# Side-chain changes in a nanobody against a DSBA-like protein

The target is a DSBA-like thioredoxin domain-containing protein from Lactobacillus johnsonii. The site is a largely helical surface, bordered by loops, that mixes hydrophobic patches with polar and charged side chains.

Target sequence: MKYDLNAFQIDLDAPKSTKQTNAVLLAYEKAIPLAKANAAYDHAKAMGKSVGLIINEATAYNTNTVDAHRMVQWAKATYHDFKLIENLADDLFYVYYTENKELADHKVLLDVAKKNKIDTAEVKKILDSKCLKFN

Starting nanobody (VHH) sequence: QVQLVESGGGLVQAGGSLRLSCAASGFTFSILMAWWYRQAPGKEREWVAAITDLFGLTWYADSVKGRFTISRDNAKNTVYLQMNSLKPEDTAVYYCNVLIRDASRTRYNYWGQGTQVTVSA

This is the structural model for those sequences.
Amino acid sequence: MKYDLNAFQIDLDAPKSTKQTNAVLLAYEKAIPLAKANAAYDHAKAMGKSVGLIINEATAYNTNTVDAHRMVQWAKATYHDFKLIENLADDLFYVYYTENKELADHKVLLDVAKKNKIDTAEVKKILDSKCLKFN
Amino acid sequence: QVQLVESGGGLVQAGGSLRLSCAASGFTFSILMAWWYRQAPGKEREWVAAITDLFGLTWYADSVKGRFTISRDNAKNTVYLQMNSLKPEDTAVYYCNVLIRDASRTRYNYWGQGTQVTVSA
């Protein structure tokens, strides 16, 4: 059992997209060399290796996860299939931390939905709406 | 500024349990990801457990899998490590590290000061 949607808050206050990676933003905000900013994420990369994951946090975008959360909450309420939700969460983690795609990008979310064979037409409706049903 | 306080360490007999806490304060937003590390005397710091904000995914080092559980309480900005079936080789200083989005919107890792866990035979 490695998943509990109710135990975690999403980062509601992050901007949708900063267009900057975490290490570049850190170097700017702390006035430190980029090499030192990159090193701040070495521990996460080392942990990832120990469990067979590639965690590229330094180069991941500083991005909002609200719509990713909305998609997962809708899928949980719709399918009642814990394995499906685990796979969906694993794929969202992978596209963000390993592939460094933006989780605020609706095309990225729809691609993950399609891969997991959830109803992409309904996901698109949710992502295109201002409905806060799943916030 | 951001502050982390670990607590819950102590002396326990083998087979016993302890619950460590890492309480975070002094930031505007939220804990995004958290880790527990430990360091035994004369050894390198090693990773123990991790938990992510993305849907509560968790990971464990092989040496603690099935015995330790990482969890979080977002209302309290606190991360926990429940340690069951403790062994003498679990004796170490335990450190939390949390990834926090602070007021500058920068995601930055903060380290706690550590809490001692001693497991007697």

All structures and binding outcomes here are computed, not measured. Residues are numbered sequentially along each chain, not by an antibody scheme.

In the starting model, the binder's CDR2 lies against target Ala89, Leu92 and Phe93, while its Trp35 and Trp47 cover target Met47. CDR3 makes more polar contacts, including those with target Lys30 and His43. Each round is compared with the reference, the best design so far.

## Round 1: F29Y

F29Y is evaluated for its effect on binding, and the prediction is neutral. Neither phenylalanine nor tyrosine at this CDR1 position holds a steady contact with the target, so the added hydroxyl has no evident partner. Binder Asp102 loses its salt bridge to target Lys30 at no apparent cost. The starting design remains the reference.

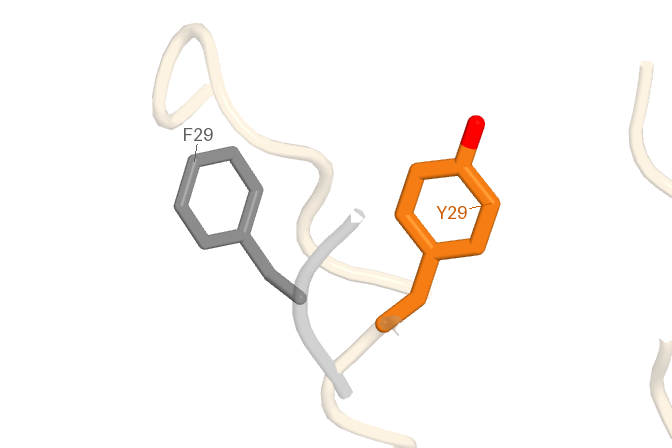
F29Y, with the old binder laid onto the new pose, the old side chain gray and the new orange; target residues, blue in close-ups, are too distant to be drawn here. Only one of the repeated predictions is pictured each time, with dashes for its possible hydrogen bonds; the discussion ignores those that don't recur across predictions.

## Round 2: S104G

The predicted change in binding for S104G is negligible. Ser104 in CDR3 rests against target Glu29, and glycine gives up that contact. Binder Tyr108 meanwhile gains a hydrogen bond to target Lys30, which may compensate. The change is not kept.

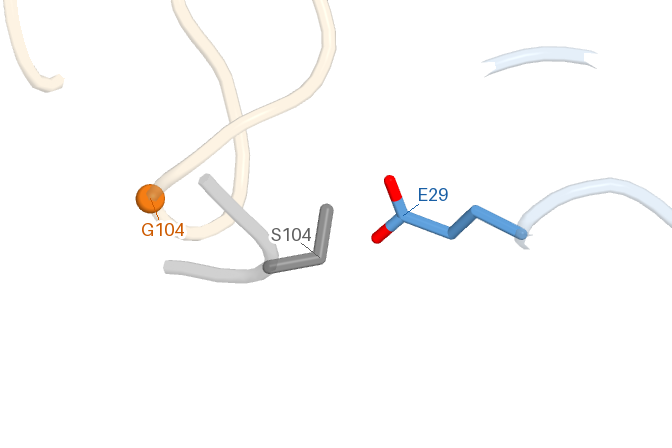
S104G beside target Glu29.

## Round 3: F55G

With F55G, recognition of the target is expected to deteriorate sharply. Phe55 in CDR2 sits among target Ala68, His69, Val72, Ala89 and Leu92, a mostly nonpolar patch well suited to a ring. Glycine removes that ring and loosens the loop. Either could matter, but the variant cannot be placed reliably on the target, and Phe55 stays.

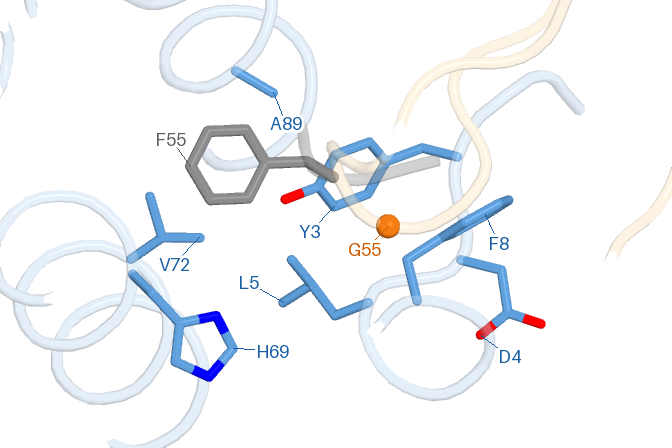
F55G laid onto the earlier pose, with target residues including His69, Val72 and Ala89.

## Round 4: F55S

For modelled binding, F55S is detrimental. A small polar serine is presumably a poor substitute for the ring against target Val72, Ala89 and Leu92, although the pose is too uncertain to assign new contacts. The reference is unchanged.

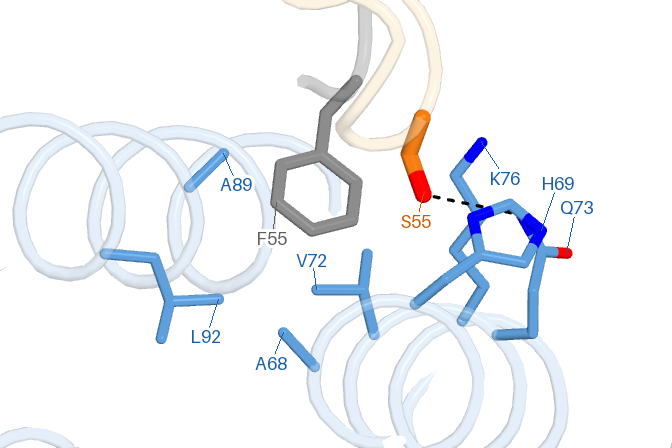
F55S among target residues including Ala68, His69, Val72, Ala89 and Leu92.

## Round 5: Y108T

Y108T is predicted to improve binding greatly. Tyrosine and threonine at this CDR3 position both lie against target Leu26, so the differences arise elsewhere. New hydrogen bonds join binder Arg101 to target Asn62, binder Ser104 to target Lys30, and binder Asn109 to the backbone of target Ala40. Binder Arg107 loses its hydrogen bond to target Tyr96.

The smaller, branched side chain may let the loop settle so that its neighbours reach their partners. The Y108T design becomes the reference.

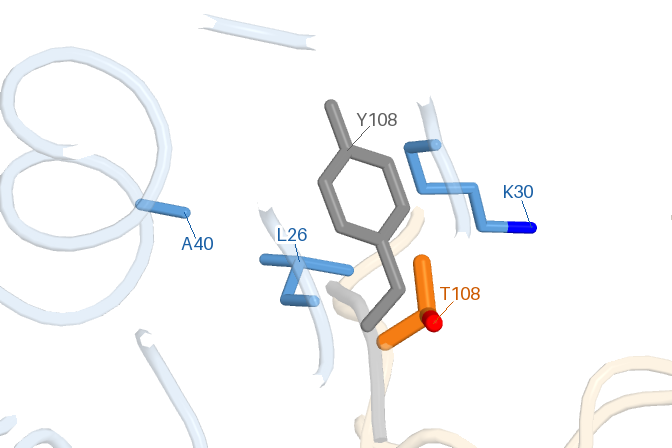
Y108T with target Leu26, Lys30 and Ala40.

## Round 6: R107Q

Predicted affinity for the R107Q variant drops steeply. In the reference, Arg107 of CDR3 lies against target Asn22 and Tyr96, forms a salt bridge with Glu57, and hydrogen-bonds to Tyr97 and, through its own backbone, to Tyr41.

Glutamine hydrogen-bonds to target Asn22 and touches Tyr41, but it is shorter and uncharged, and the links to Glu57 and Tyr97 disappear. The recently gained bonds of binder Ser104 and Asn109 go too, suggesting that arginine also steadies the loop. Arg107 is retained.

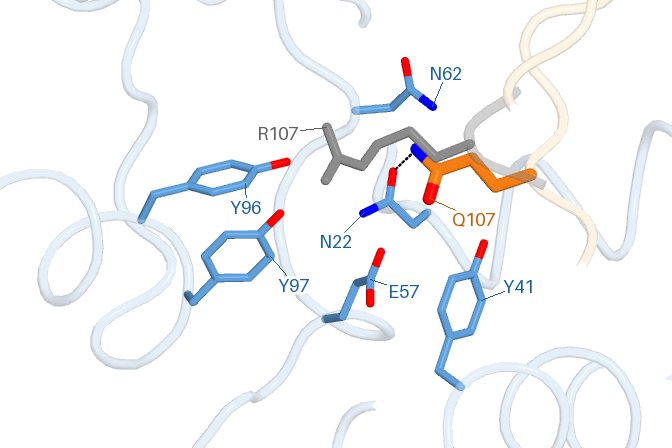
R107Q with target Asn22, Tyr41, Glu57, Asn62, Tyr96 and Tyr97.

## Round 7: F55L

The computed assessment of F55L is strongly unfavorable. Binder Phe55 contacts target Val72, Ala89 and Leu92 in this reference, whereas the leucine variant has no dependable pose. Hydrophobicity alone seems insufficient, perhaps because a branched side chain cannot reproduce a flat ring. The change is discarded.

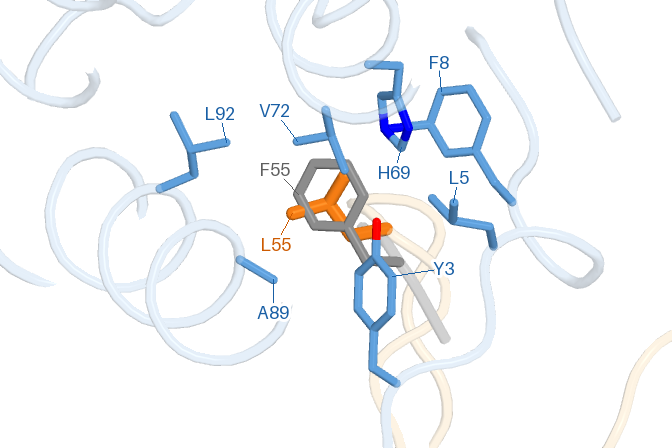
F55L near target residues including His69, Val72, Ala89 and Leu92.

## Round 8: S104G

On the Y108T reference, S104G brings a large decrease in predicted binding. Binder Ser104 now hydrogen-bonds to target Lys30 as well as resting on Glu29, while glycine only grazes Glu29. The bonds from binder Arg101 to target Asn62 and from binder Asn109 to target Ala40 also vanish.

The same change is neutral in round 2, so serine appears to matter more once it belongs to this hydrogen-bond network. Ser104 stays.

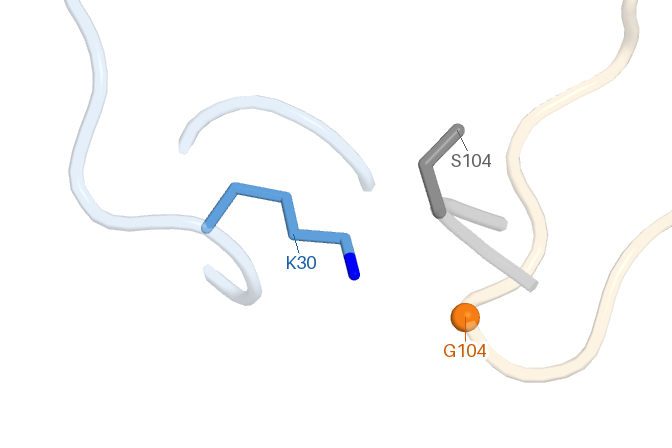
S104G with target Lys30, the old binder laid onto the new pose.

## Round 9: F29L

Should F29L be made, recognition is predicted to deteriorate. Binder Phe29 lies against target Asp11 in the current reference, and leucine keeps no lasting contact. Binder Ser104 and Asn109 lose their hydrogen bonds to the target, which new contacts from binder Arg107 to target Tyr41 and Tyr96 apparently do not offset. Phe29 is retained.

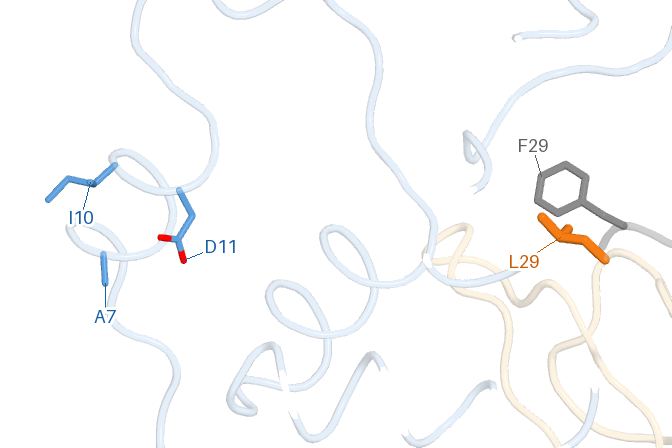
F29L with target Ala7, Ile10 and Asp11.

## Round 10: G56W

G56W is highly detrimental to modelled binding. Gly56 in CDR2 has no regular partner, and tryptophan reaches target Asp4 and Ala7. However, binder Ser104 loses its hydrogen bond to target Lys30, and binder Asn109 loses those to target Ala40 and His43. The added bulk may gain peripheral contact at the expense of the fit elsewhere. The change is dropped.

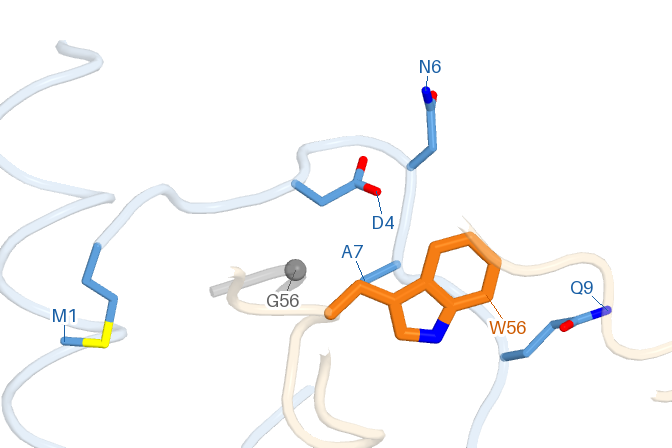
G56W with target Met1, Asp4, Asn6, Ala7 and Gln9.

## Round 11: F29W

F29W is expected to impair binding. Although aromatic, the larger tryptophan does not preserve phenylalanine's contact with target Asp11. Binder Asp102 and Ser104 both lose their links to target Lys30, and binder Asn109 its bond to Ala40. Phenylalanine's size seems to suit this arrangement, and the reference stands.

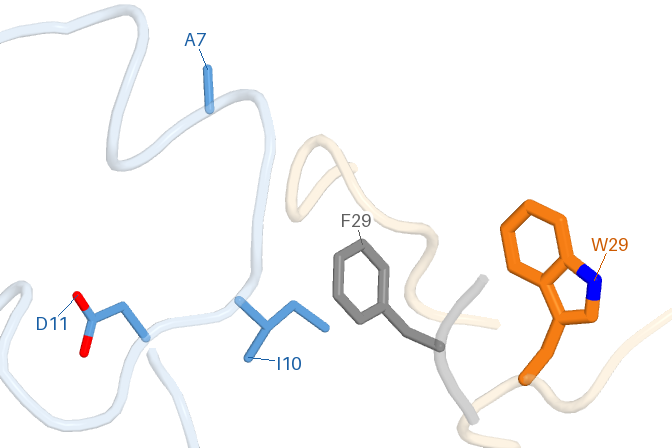
F29W with target Ala7, Ile10 and Asp11.

## Round 12: N109S

Predicted affinity for the N109S variant falls a long way. Asn109 in CDR3 hydrogen-bonds to both target His43 and the backbone of Ala40, whereas the shorter serine only brushes His43. The binder shifts, its framework Tyr37 disengages from target His43, and its Asp102 loses the salt bridge to target Lys30. The amide probably helps fix the binder's orientation, and Asn109 is kept.

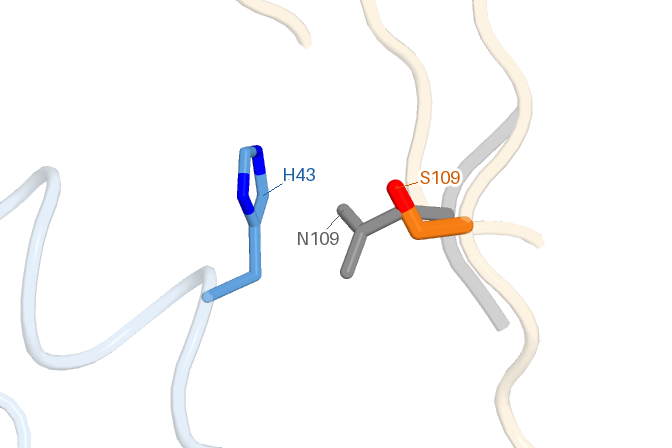
N109S with target His43, the old binder laid onto the new pose.

## Round 13: G56R

For G56R, the binding prediction is strongly unfavorable. Neither residue contacts the target consistently, and the only loss is the bond from binder Asn109 to target Ala40, so the contacts do not readily explain the size of the effect. Taken with G56W, the result suggests that the loop needs glycine's small size or backbone freedom. Gly56 stays.

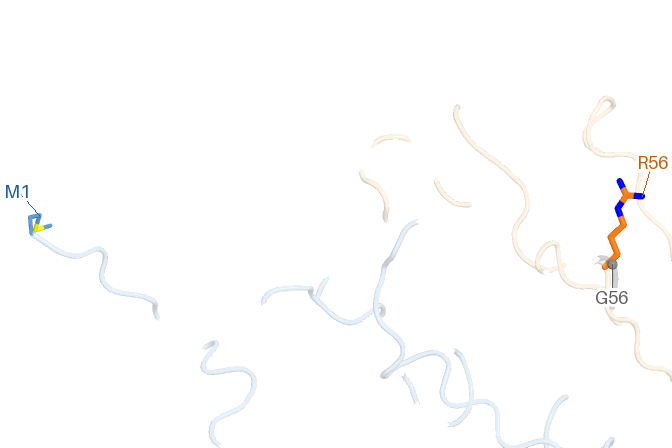
G56R with target Met1.

## Round 14: F55M

The computed effect of F55M is a decrease in binding. Methionine preserves the contacts with target Val72 and Ala89 but not the one with Leu92. A flexible chain may cover this surface less well than a rigid ring. The reference is unchanged.

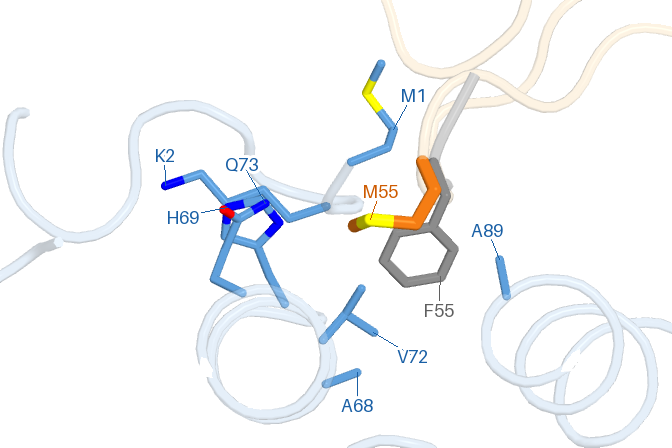
F55M with target residues including Ala68, His69, Val72 and Ala89.

## Round 15: F55Y

With F55Y, recognition of the target is predicted to improve markedly. The ring keeps target Ala89 but exchanges Val72 and Leu92 for Ile85 and Glu86, a more polar setting that may suit the hydroxyl. Binder Asp53 gains a hydrogen bond to target His69, binder Leu54 takes over target Leu92, and binder Trp59 reaches target Met47.

In return, binder Leu54 leaves target Thr65, binder Leu57 leaves target Phe93, and binder Ser104 loses its bond to target Lys30. Tyrosine itself shows no hydrogen bond to the target, so the gain plausibly comes from CDR2 repacking. The Y108T+F55Y design becomes the reference.

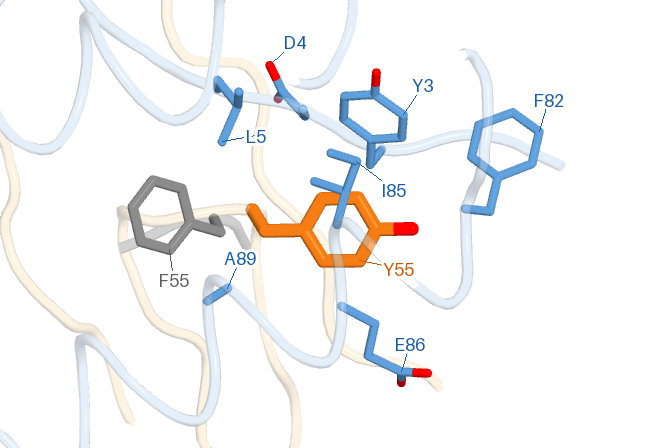
F55Y with target residues including Phe82, Ile85, Glu86 and Ala89.

## Round 16: T106E

For predicted binding, T106E is severely detrimental. Thr106 in CDR3 nestles against target Leu25, Leu26 and Glu29. Glutamate would put a longer, negative side chain beside nonpolar residues and a like charge. That explanation is an inference, since the variant's placement is unreliable. Thr106 is retained.

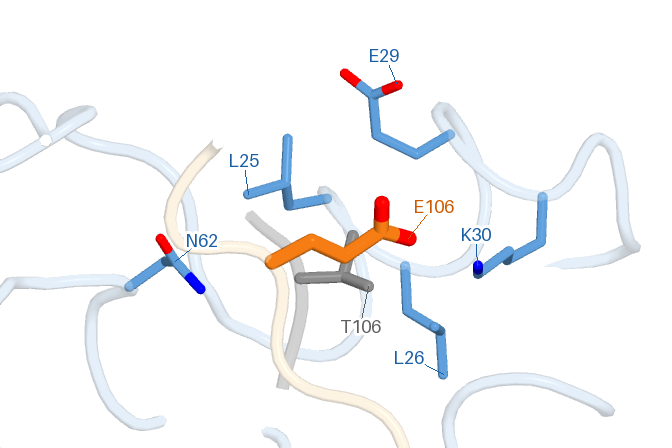
T106E laid onto the earlier pose, with target Leu25, Leu26, Glu29, Lys30 and Asn62.

## Round 17: R107Q

On the Y108T+F55Y reference, R107Q is again predicted to impair binding heavily. Binder Arg107 still links to target Glu57 and Tyr97, and this time the glutamine variant yields no trustworthy pose. The repacked CDR2 apparently cannot make up for the missing arginine, and the change is not kept.

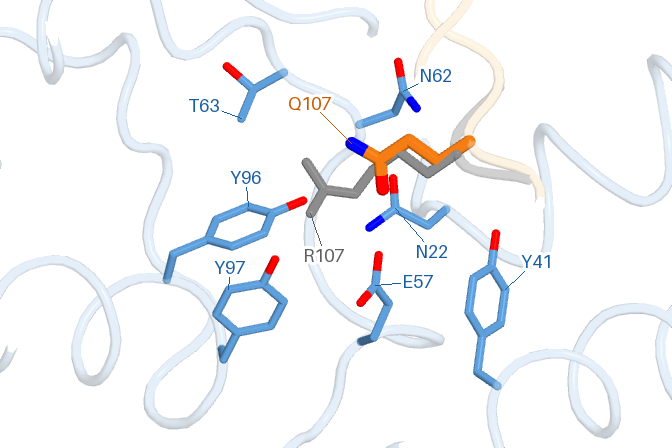
R107Q laid onto the earlier pose, with target residues including Asn22, Tyr41, Glu57, Tyr96 and Tyr97.

## The resulting design

The best design is Y108T+F55Y, which is predicted to bind far better than the start and has a confidently modelled interface.

Final sequence: QVQLVESGGGLVQAGGSLRLSCAASGFTFSILMAWWYRQAPGKEREWVAAITDLYGLTWYADSVKGRFTISRDNAKNTVYLQMNSLKPEDTAVYYCNVLIRDASRTRTNYWGQGTQVTVSA

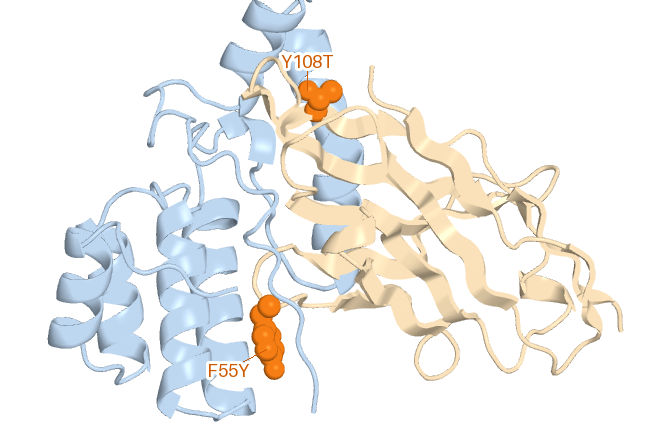
The whole final complex, with the target pale blue, the binder pale orange and the side chains changed by Y108T+F55Y as orange spheres.

## What the target asks of a binder

In CDR2, the predictions favor an aromatic ring at position 55, preferably tyrosine against target Ile85, Glu86 and Ala89, with glycine beside it at 56. In CDR3, they favor compact threonines at 106 and 108 against target Leu26, a long, positive Arg107 reaching target Glu57, and the Asn109 amide bridging target Ala40 and His43.

Binder Phe29 and Ser104 are worth keeping, although their contribution appears to depend on the surrounding design. Binder Trp35, Trp47 and Trp59 cover target Met47 in the model, but their importance is untested.

The predictions disfavor small or nonaromatic residues at binder position 55, bulk at 56, glutamate at 106, and shorter replacements at 107 or 109. A new local contact is not enough to recommend a change, particularly when it costs hydrogen bonds elsewhere in the interface.